User: The target is DUF6958 family protein, from Jannaschia. What are the two starting sequences?

Model: Target: MTERIPCRTPANPEGGTSNIPAWKYDAFARAIRAALADGPMRQAEVKDAAAAHLTDEERAAMGSLGWHATTVRLEMEVRGDLRRLPGAPVRVALP
Starting binder: MKRKLTEEEKRKEVEEALKELIDLIRDYKEIIKSDEFAEDRKSMEEHLFNVIFDMITNILNILNAELE

Folding the sequences together gives this model.
């Protein structure tokens, strides 16, 4: 499986990308949606909360959980699939 | 609605954000060793800088939050 998704940042969506395998994007996007299903959470909590929704096989094959969680979350923000709430500390929510 | 933070909460949130930043840089160092990203390194370096900038902006927002 070699299809890759260019993942952008909301601060500079026309800039450089982190290109990850599509299955990694799909898995973490599903996991992040599941983690946020009950409401907003602090951005810092998303990695661990979403990782709990990956299968054992997905976690084992992901490589860096932190890198992929951040990469996918930011592309989701660019796509409008996740929104950043005003205030501090930063919290995120589903649209 | 603007949420106020105590001085202790500010310190704790900044410490957590700095740990997240350090962890991200550590993750990047491992990822760039992988053949999976060999052709993308320049683009990934720019991406990393944009992610770091975003995280630093979040830290500044914490520091600028009003104290209780």
């Amino acid at each position: 499986m070699t299809e890759r998704i260019p993942c952008r940042t909301p601060a500079n969506p026309e800039g450089g990308t982190s290109n990850i395998p599509a299955w990694k994007y799909d898995a973490f996007a599903r996991a992040i949606r599941a983690a946020l299903a009950d409401g907003p959470m602090r951005q810092a909590e998303v990695k661990d909360a979403a990782a709990a929704h990956l299968t054992d096989e997905e976690r084992a094959a992901m490589g860096s959980l932190g890198w992929h969680a951040t990469t996918v979350r930011l592309e989701m923000e660019v796509r409008g699939d996740l929104r950043r709430l005003p205030g501090a500390p930063v919290r995120v929510a589903l649209p | 609605m603007k949420r106020k933070l105590t001085e202790e909460e500010k310190r704790k949130e900044v410490e957590e954000a700095l740990k997240e930043l350090i962890d991200l840089i550590r993750d990047y160092k491992e990822i760039i060793k992988s053949d999976e990203f060999a052709e993308d390194r320049k683009s990934m370096e720019e991406h990393l800088f944009n992610v770091i900038f975003d995280m630093i902006t979040n830290i500044l927002n914490i520091l600028n939050a009003e104290l209780e």
Every structure and binding outcome here is computed from a modelled interface, not measured, so whether any of these designs really binds is unknown.

User: How would you describe the impact of E20L, S43H and A65M together on predicted binding?

Model: Negative, most likely. In helix 2, the incumbent's Ser43 hydrogen-bonds to the backbone of the target's Thr17; His43 loses that bond and only grazes Gly16 and Thr17. The bulkier side chain may fit poorly there. In helix 1, Leu20 gains packing on target Ala44, while Met65, near the binder's end, finds no steady contact. The starting design remains the incumbent.

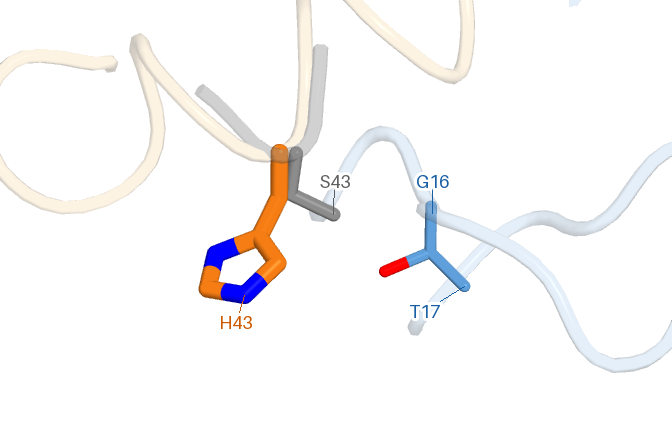
S43H beside the target's Gly16 and Thr17, with the old side chain in gray, the new one in orange and the target in blue. Each close-up shows one of several predicted models, with close polar atoms joined by dashes; the description keeps to bonds found in a majority of the models.

User: What happens to predicted binding in the L5M, S43Y mutant?

Model: It likely goes down. Leu5, in the loop before helix 1, packs on target Pro89, whereas Met5 makes only slight contact with Ala88 and Pro89. Tyr43 loses the bond to Thr17's backbone, as His43 did. Tyr is also much larger than Ser, which may be part of the problem, but the two mutations aren't separated. The incumbent stays.

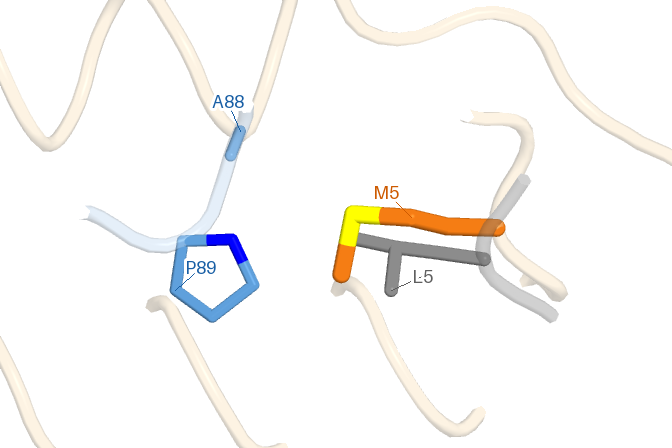
L5M beside the target's Ala88 and Pro89.

User: Do E20Q, E36D and N58Q make the binder bind the target better?

Model: No, predicted binding stays about the same. Gln20 now hydrogen-bonds to the backbone of target Ala44 and packs on it. Asp36, in the loop between the helices, keeps its salt bridge with target Lys24 and its own backbone's bond to Arg4, but loses Glu36's packing on Pro21. Late in helix 2, Gln58 trades a hydrogen bond to Arg84 for one to Gln43. Binder Asp40 also loses its contacts with Arg4 and Asn19, so gains and losses may roughly cancel. The incumbent is kept.

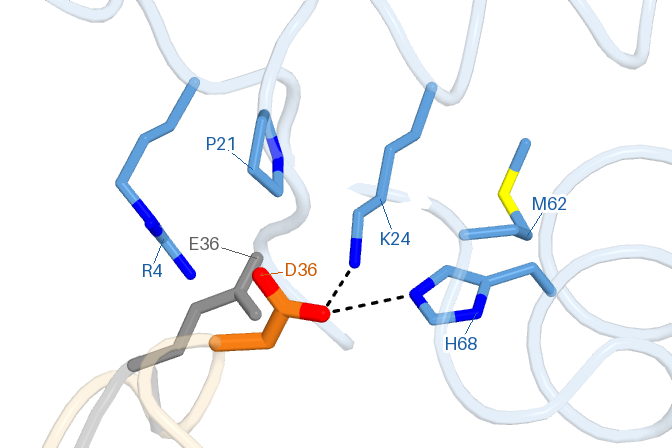
E36D near the target's Arg4, Pro21 and Lys24.

User: Explain what R3L and I31D do to the predicted binding of the binder.

Model: They are expected to impair it. Ile31, in helix 1, packs on target Ser64 and Trp67; Asp31 only skims them and His68. A small charged group is probably a poor substitute for a greasy one against Trp67's aromatic face. Leu3 does gain packing on Ala88, but that doesn't rescue the mutant. The incumbent is unchanged.

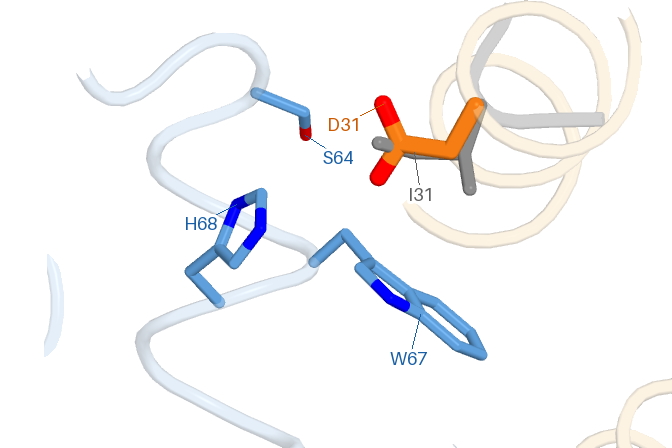
I31D near the target's Ser64, Trp67 and His68.

User: Do I31N and H47I help or hurt?

Model: They hurt, and the predicted loss is large. In helix 2, His47 hydrogen-bonds to the backbone of target Cys7 and packs on Thr9, Gly16, Thr17 and Ser18. Ile47 keeps most of the packing but cannot make the hydrogen bond, a likely contributor. Asn31 bonds to Ser64 and still touches Trp67, so the blame can't be divided with confidence. The incumbent stays.

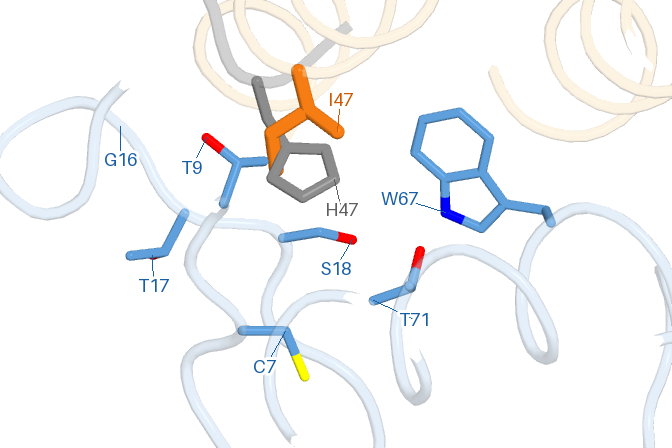
H47I among the target's Cys7, Thr17, Ser18 and Trp67.

User: Would the D27K, V51P mutant be predicted to bind more tightly or more loosely than the incumbent?

Model: Far more loosely. The model can't place this mutant reliably, so its new contacts can't be read. What is at stake is clearer: in helix 1, Asp27 hydrogen-bonds to target Ser64 and to Trp67's backbone, and in helix 2, Val51 packs on Leu74. Lys27 reverses the charge near target Lys47, and proline tends to disrupt helices; either could be responsible. The incumbent holds.

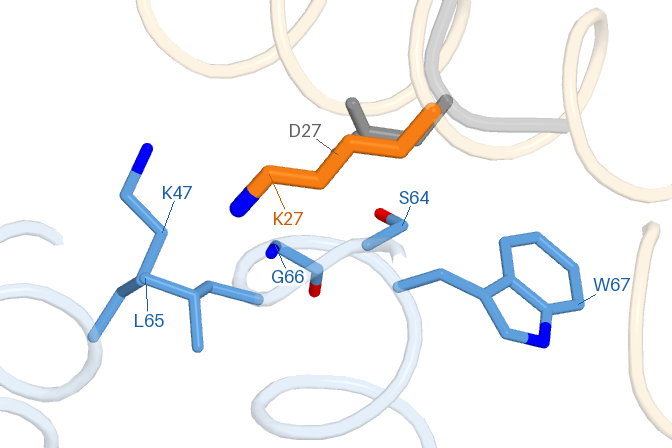
D27K, laid onto the earlier design's pose, near the target's Lys47, Ser64 and Trp67.

User: How would you describe the impact of E13K, I31W and D54S on predicted binding?

Model: Strongly negative, most likely. Again the model offers no trustworthy placement. In the incumbent, Glu13 pairs with target Arg42, Asp54 pairs with Arg84, and Ile31 packs on Ser64 and Trp67. Lys13 would put positive charge near Arg42, and Ser54 has no charge to offer Arg84, so lost charge pairing is a plausible cause. Trp31's own effect is hidden. Nothing is carried forward.

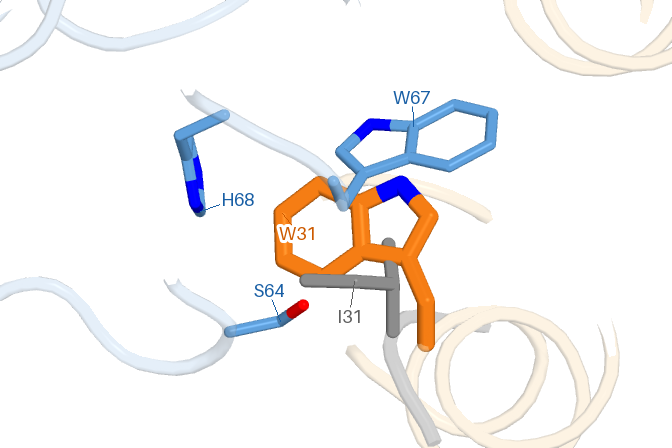
I31W, laid onto the earlier design's pose, near the target's Ser64, Trp67 and His68.

User: What happens to predicted binding with E20V, L24I and E36W?

Model: It likely goes down. Trp36 loses the salt bridge with target Lys24, the packing on Pro21 and the backbone bond to Arg4, and a neutral ring can't replace Glu36's charge. Val20 gains packing on Ala44, and Ile24 still packs on Trp67 and Thr70, as Leu24 does. Position 36 is therefore the likeliest weak point, though not an isolated one. The incumbent remains.

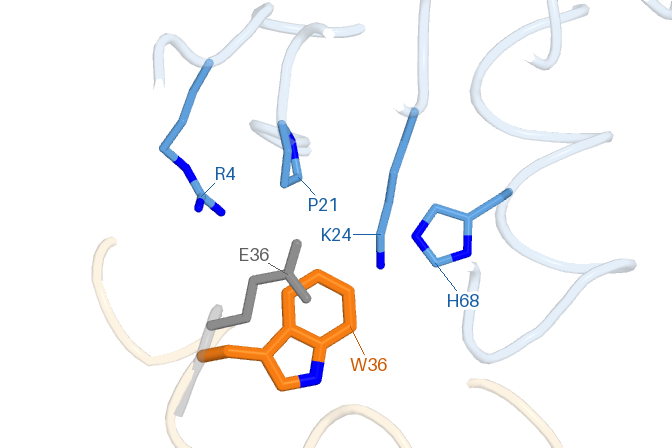
E36W near the target's Arg4, Pro21, Lys24 and His68.

User: Does adding I31Y and E36D make the binder bind better?

Model: No, it is predicted to bind worse. Tyr31 moves from Ser64 and Trp67 to Trp67 and His68, so aromatic contact survives. Asp36 keeps the salt bridge with Lys24 but loses the backbone bond to Arg4 and the packing on Pro21. Asp27 gains a salt bridge with target Lys47 yet gives up its bond to Trp67's backbone. These contacts don't single out a cause. The incumbent stays.

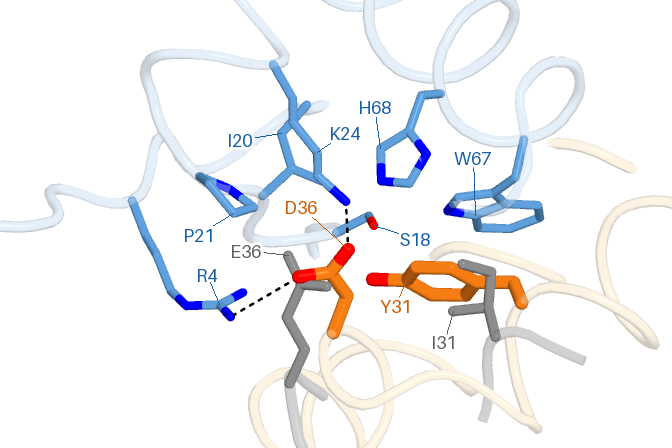
I31Y and E36D near the target's Arg4, Lys24, Trp67 and His68.

User: Explain what E13R, E16F and I31V do to predicted binding.

Model: They likely impair it. Glu13 and Glu16, both in helix 1, form salt bridges with target Arg42. Arg13 instead sets like charge close to Arg42, though it bonds to Ala88's backbone, and Phe16 keeps only the packing on Ala44. Losing both negative charges beside Arg42 is a reasonable explanation. Val31, smaller than Ile, still reaches Trp67 but not Ser64. The incumbent is unchanged.

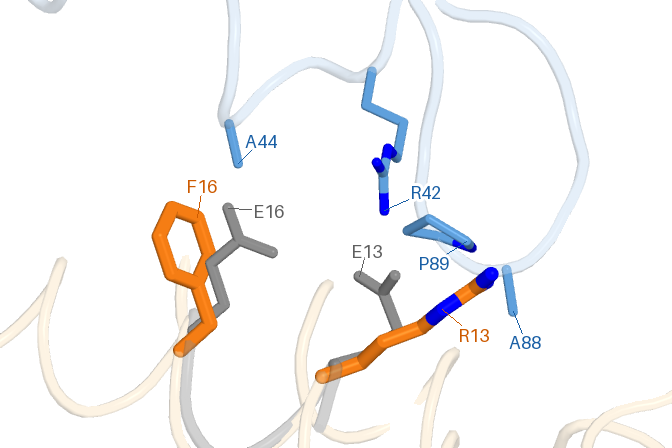
E13R and E16F near the target's Arg42, Ala44, Ala88 and Pro89.

User: Do E13A and T57K help or hurt?

Model: They help, according to the prediction. Ala13 gives up the salt bridge with Arg42 but still packs on Pro89, and Glu16 remains available to Arg42. Lys57, in helix 2, has no steady target contact, nor did Thr57. Elsewhere, Glu20 bonds to Gln43, Met44 packs on Ser18 and Ile62 packs on Ala88. The contacts don't show why these mutations bring such gains, or which one matters. Both are carried forward, so the new incumbent has Ala13 and Lys57.

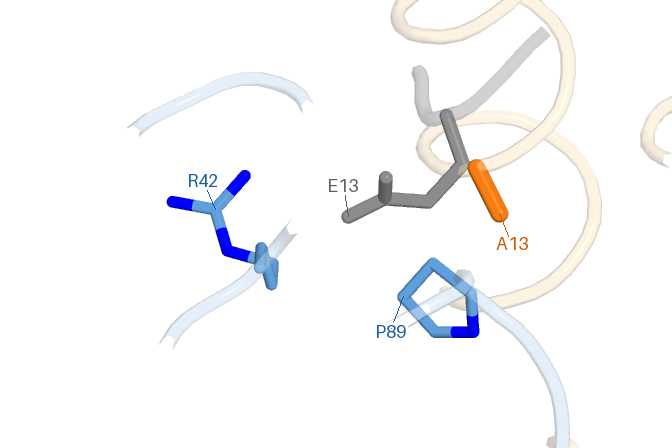
E13A near the target's Arg42 and Pro89.

User: On that incumbent, would R3A, E36Q and N58M be predicted to give tighter or looser binding?

Model: Much looser. Gln36 is neutral, so it cannot keep Glu36's salt bridge with Lys24, and it merely touches Arg4. Met58 keeps the packing on target Val90 but loses Asn58's hydrogen bond to Arg84. Ala3 grazes Ala88 just as Arg3 did. Lost polar contacts at 36 and 58 may explain the drop, in unknown proportion. The incumbent stays.

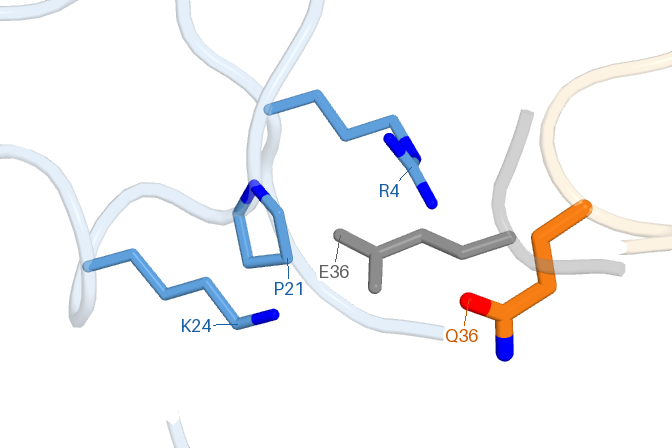
E36Q near the target's Arg4, Pro21 and Lys24.

User: How would you describe the impact of L5F, Y28F and I31A on predicted binding?

Model: Negative, most likely. Phe5 packs on Gly87 and Ala88, and Phe28 and Ala31 both still pack on Trp67. Ala31 is much smaller than Ile31, though, so it probably covers less of that ring. Asp27 gains a salt bridge with Lys47, but its bond to Trp67's backbone goes, as does Asp40's to Asn19. The incumbent is retained.

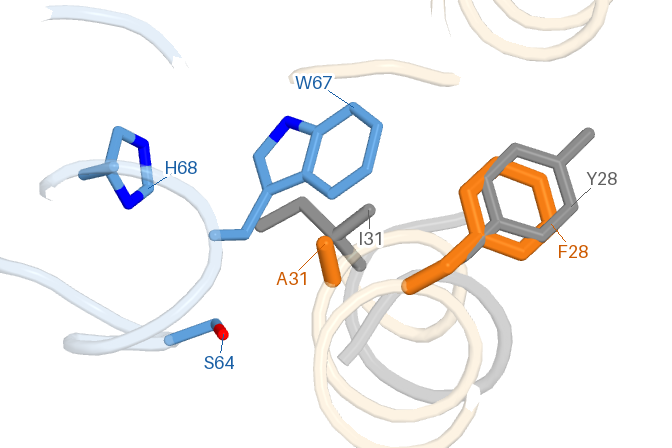
Y28F and I31A near the target's Ser64, Trp67 and His68.

User: What happens to predicted binding in the E20Q, S34E mutant?

Model: It likely goes down. Gln20 still packs on Ala44 but loses Glu20's hydrogen bond to Gln43. Glu34, in helix 1, touches nothing steadily, like Ser34 before it. His47 also loses its bond to Cys7's backbone. Those losses fit the decline, but don't reveal which mutation drives it; Gln20 also appeared in the earlier mutant that held level. The incumbent remains.

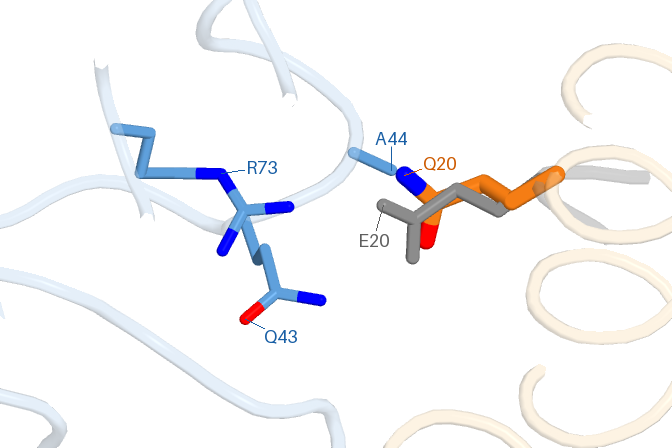
E20Q near the target's Gln43, Ala44 and Arg73.

User: Do L24F, I31K and A65M make the binder bind better?

Model: Yes, predicted binding goes up. Phe24 packs on Trp67 and Thr70, where the incumbent's Leu24 reaches only Trp67. Lys31 packs on Trp67 and His68 and hydrogen-bonds to His68; its long chain can offer both greasy contact and a polar end. Met65 now packs on Gly87 and Ala88. Asp27 pairs with Lys47, while Glu36 loses its backbone bond to Arg4 and its packing on Pro21. The three mutations share the credit, and all are carried into the new incumbent.

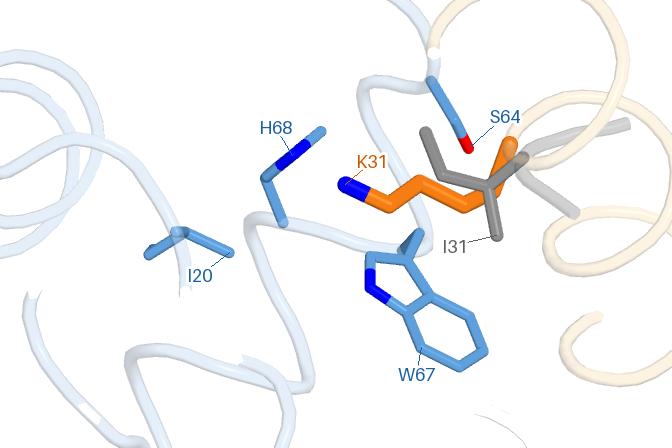
I31K near the target's Ser64, Trp67 and His68.

User: Explain what D27N, E46N and V51L do to the predicted binding of this incumbent.

Model: They are expected to impair it severely. The mutant has no dependable modelled placement. Asn27 lacks the charge Asp27 uses to pair with Lys47, a likely contributor. Glu46 packs on target Gly16 and Val51 on Leu74, so changes there may matter too. The incumbent stands.

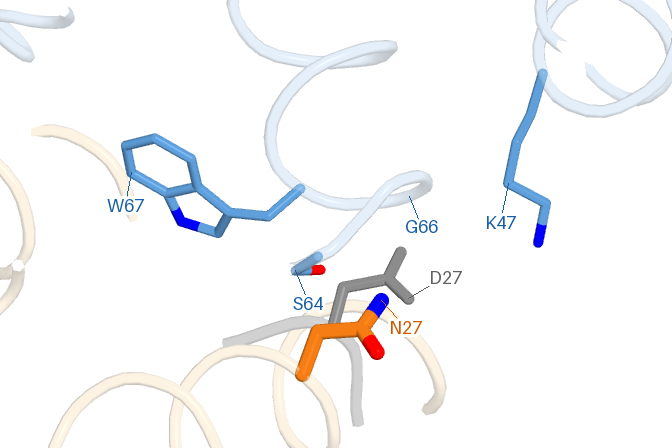
D27N near the target's Lys47, Ser64, Gly66 and Trp67.

User: Do M1I and N50E help or hurt?

Model: They hurt, with a large predicted loss. Ile1 no longer packs on target Pro86 as Met1 does. Glu50, in helix 2, keeps Asn50's packing on Thr9 and Asn12 and its hydrogen bond to Asn12. Asp27's salt bridge with Lys47 and His47's bond to Thr71 disappear, but the contacts don't explain why the drop is so large. The incumbent is kept.

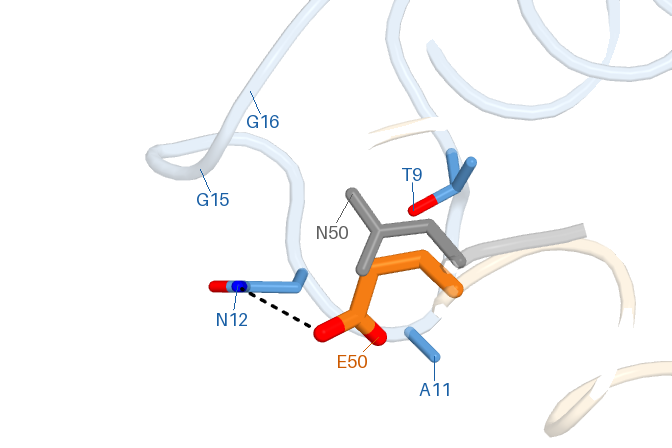
N50E near the target's Thr9, Ala11 and Asn12.

User: Which design finishes best?

Model: The incumbent carrying E13A, L24F, I31K, T57K and A65M, predicted to bind far better than the starting design.
Best design: MKRKLTEEEKRKAVEEALKELIDFIRDYKEKIKSDEFAEDRKSMEEHLFNVIFDMIKNILNILNMELE

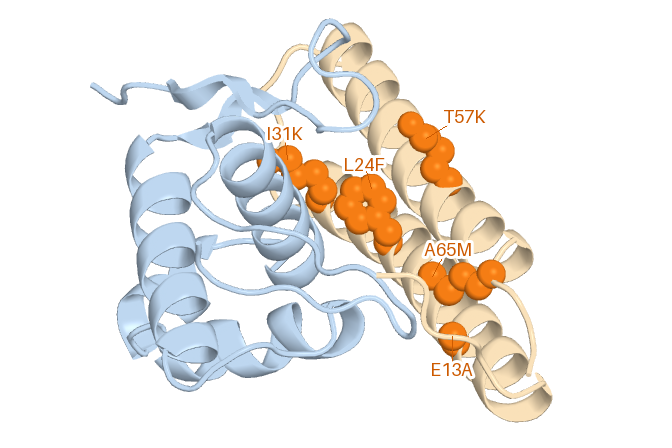
The whole complex, with the target in pale blue, the binder in pale orange and the changed side chains as orange spheres.

User: What does this target want from a binder?

Model: The predictions favor a helix 1 that covers Trp67: an aromatic at 24, Tyr28, and a long side chain at 31 that can also reach His68. Lys31 is the only replacement there that appears in an improved mutant, and it arrived with two others. Keep Asp27 near Lys47, and Glu16 and Glu20 near Arg42 and Arg73. At 13, small Ala appears in an improved mutant, while Lys and Arg appear in weaker ones.

In helix 2, they favor small Ser43 for Thr17's backbone, His47 for its polar contacts, Val51 against Leu74, and Asp54 and Asn58 near Arg84. Gln58 held level in one combination. Leu5 and Met65 suit the patch around Ala88, though Met65 also appeared in a weaker mutant.

Avoid positive charge beside Arg42 or Lys47, bulk at 43, and proline within helix 2. Treat these as leanings, since every mutant combined several mutations and none was tested alone.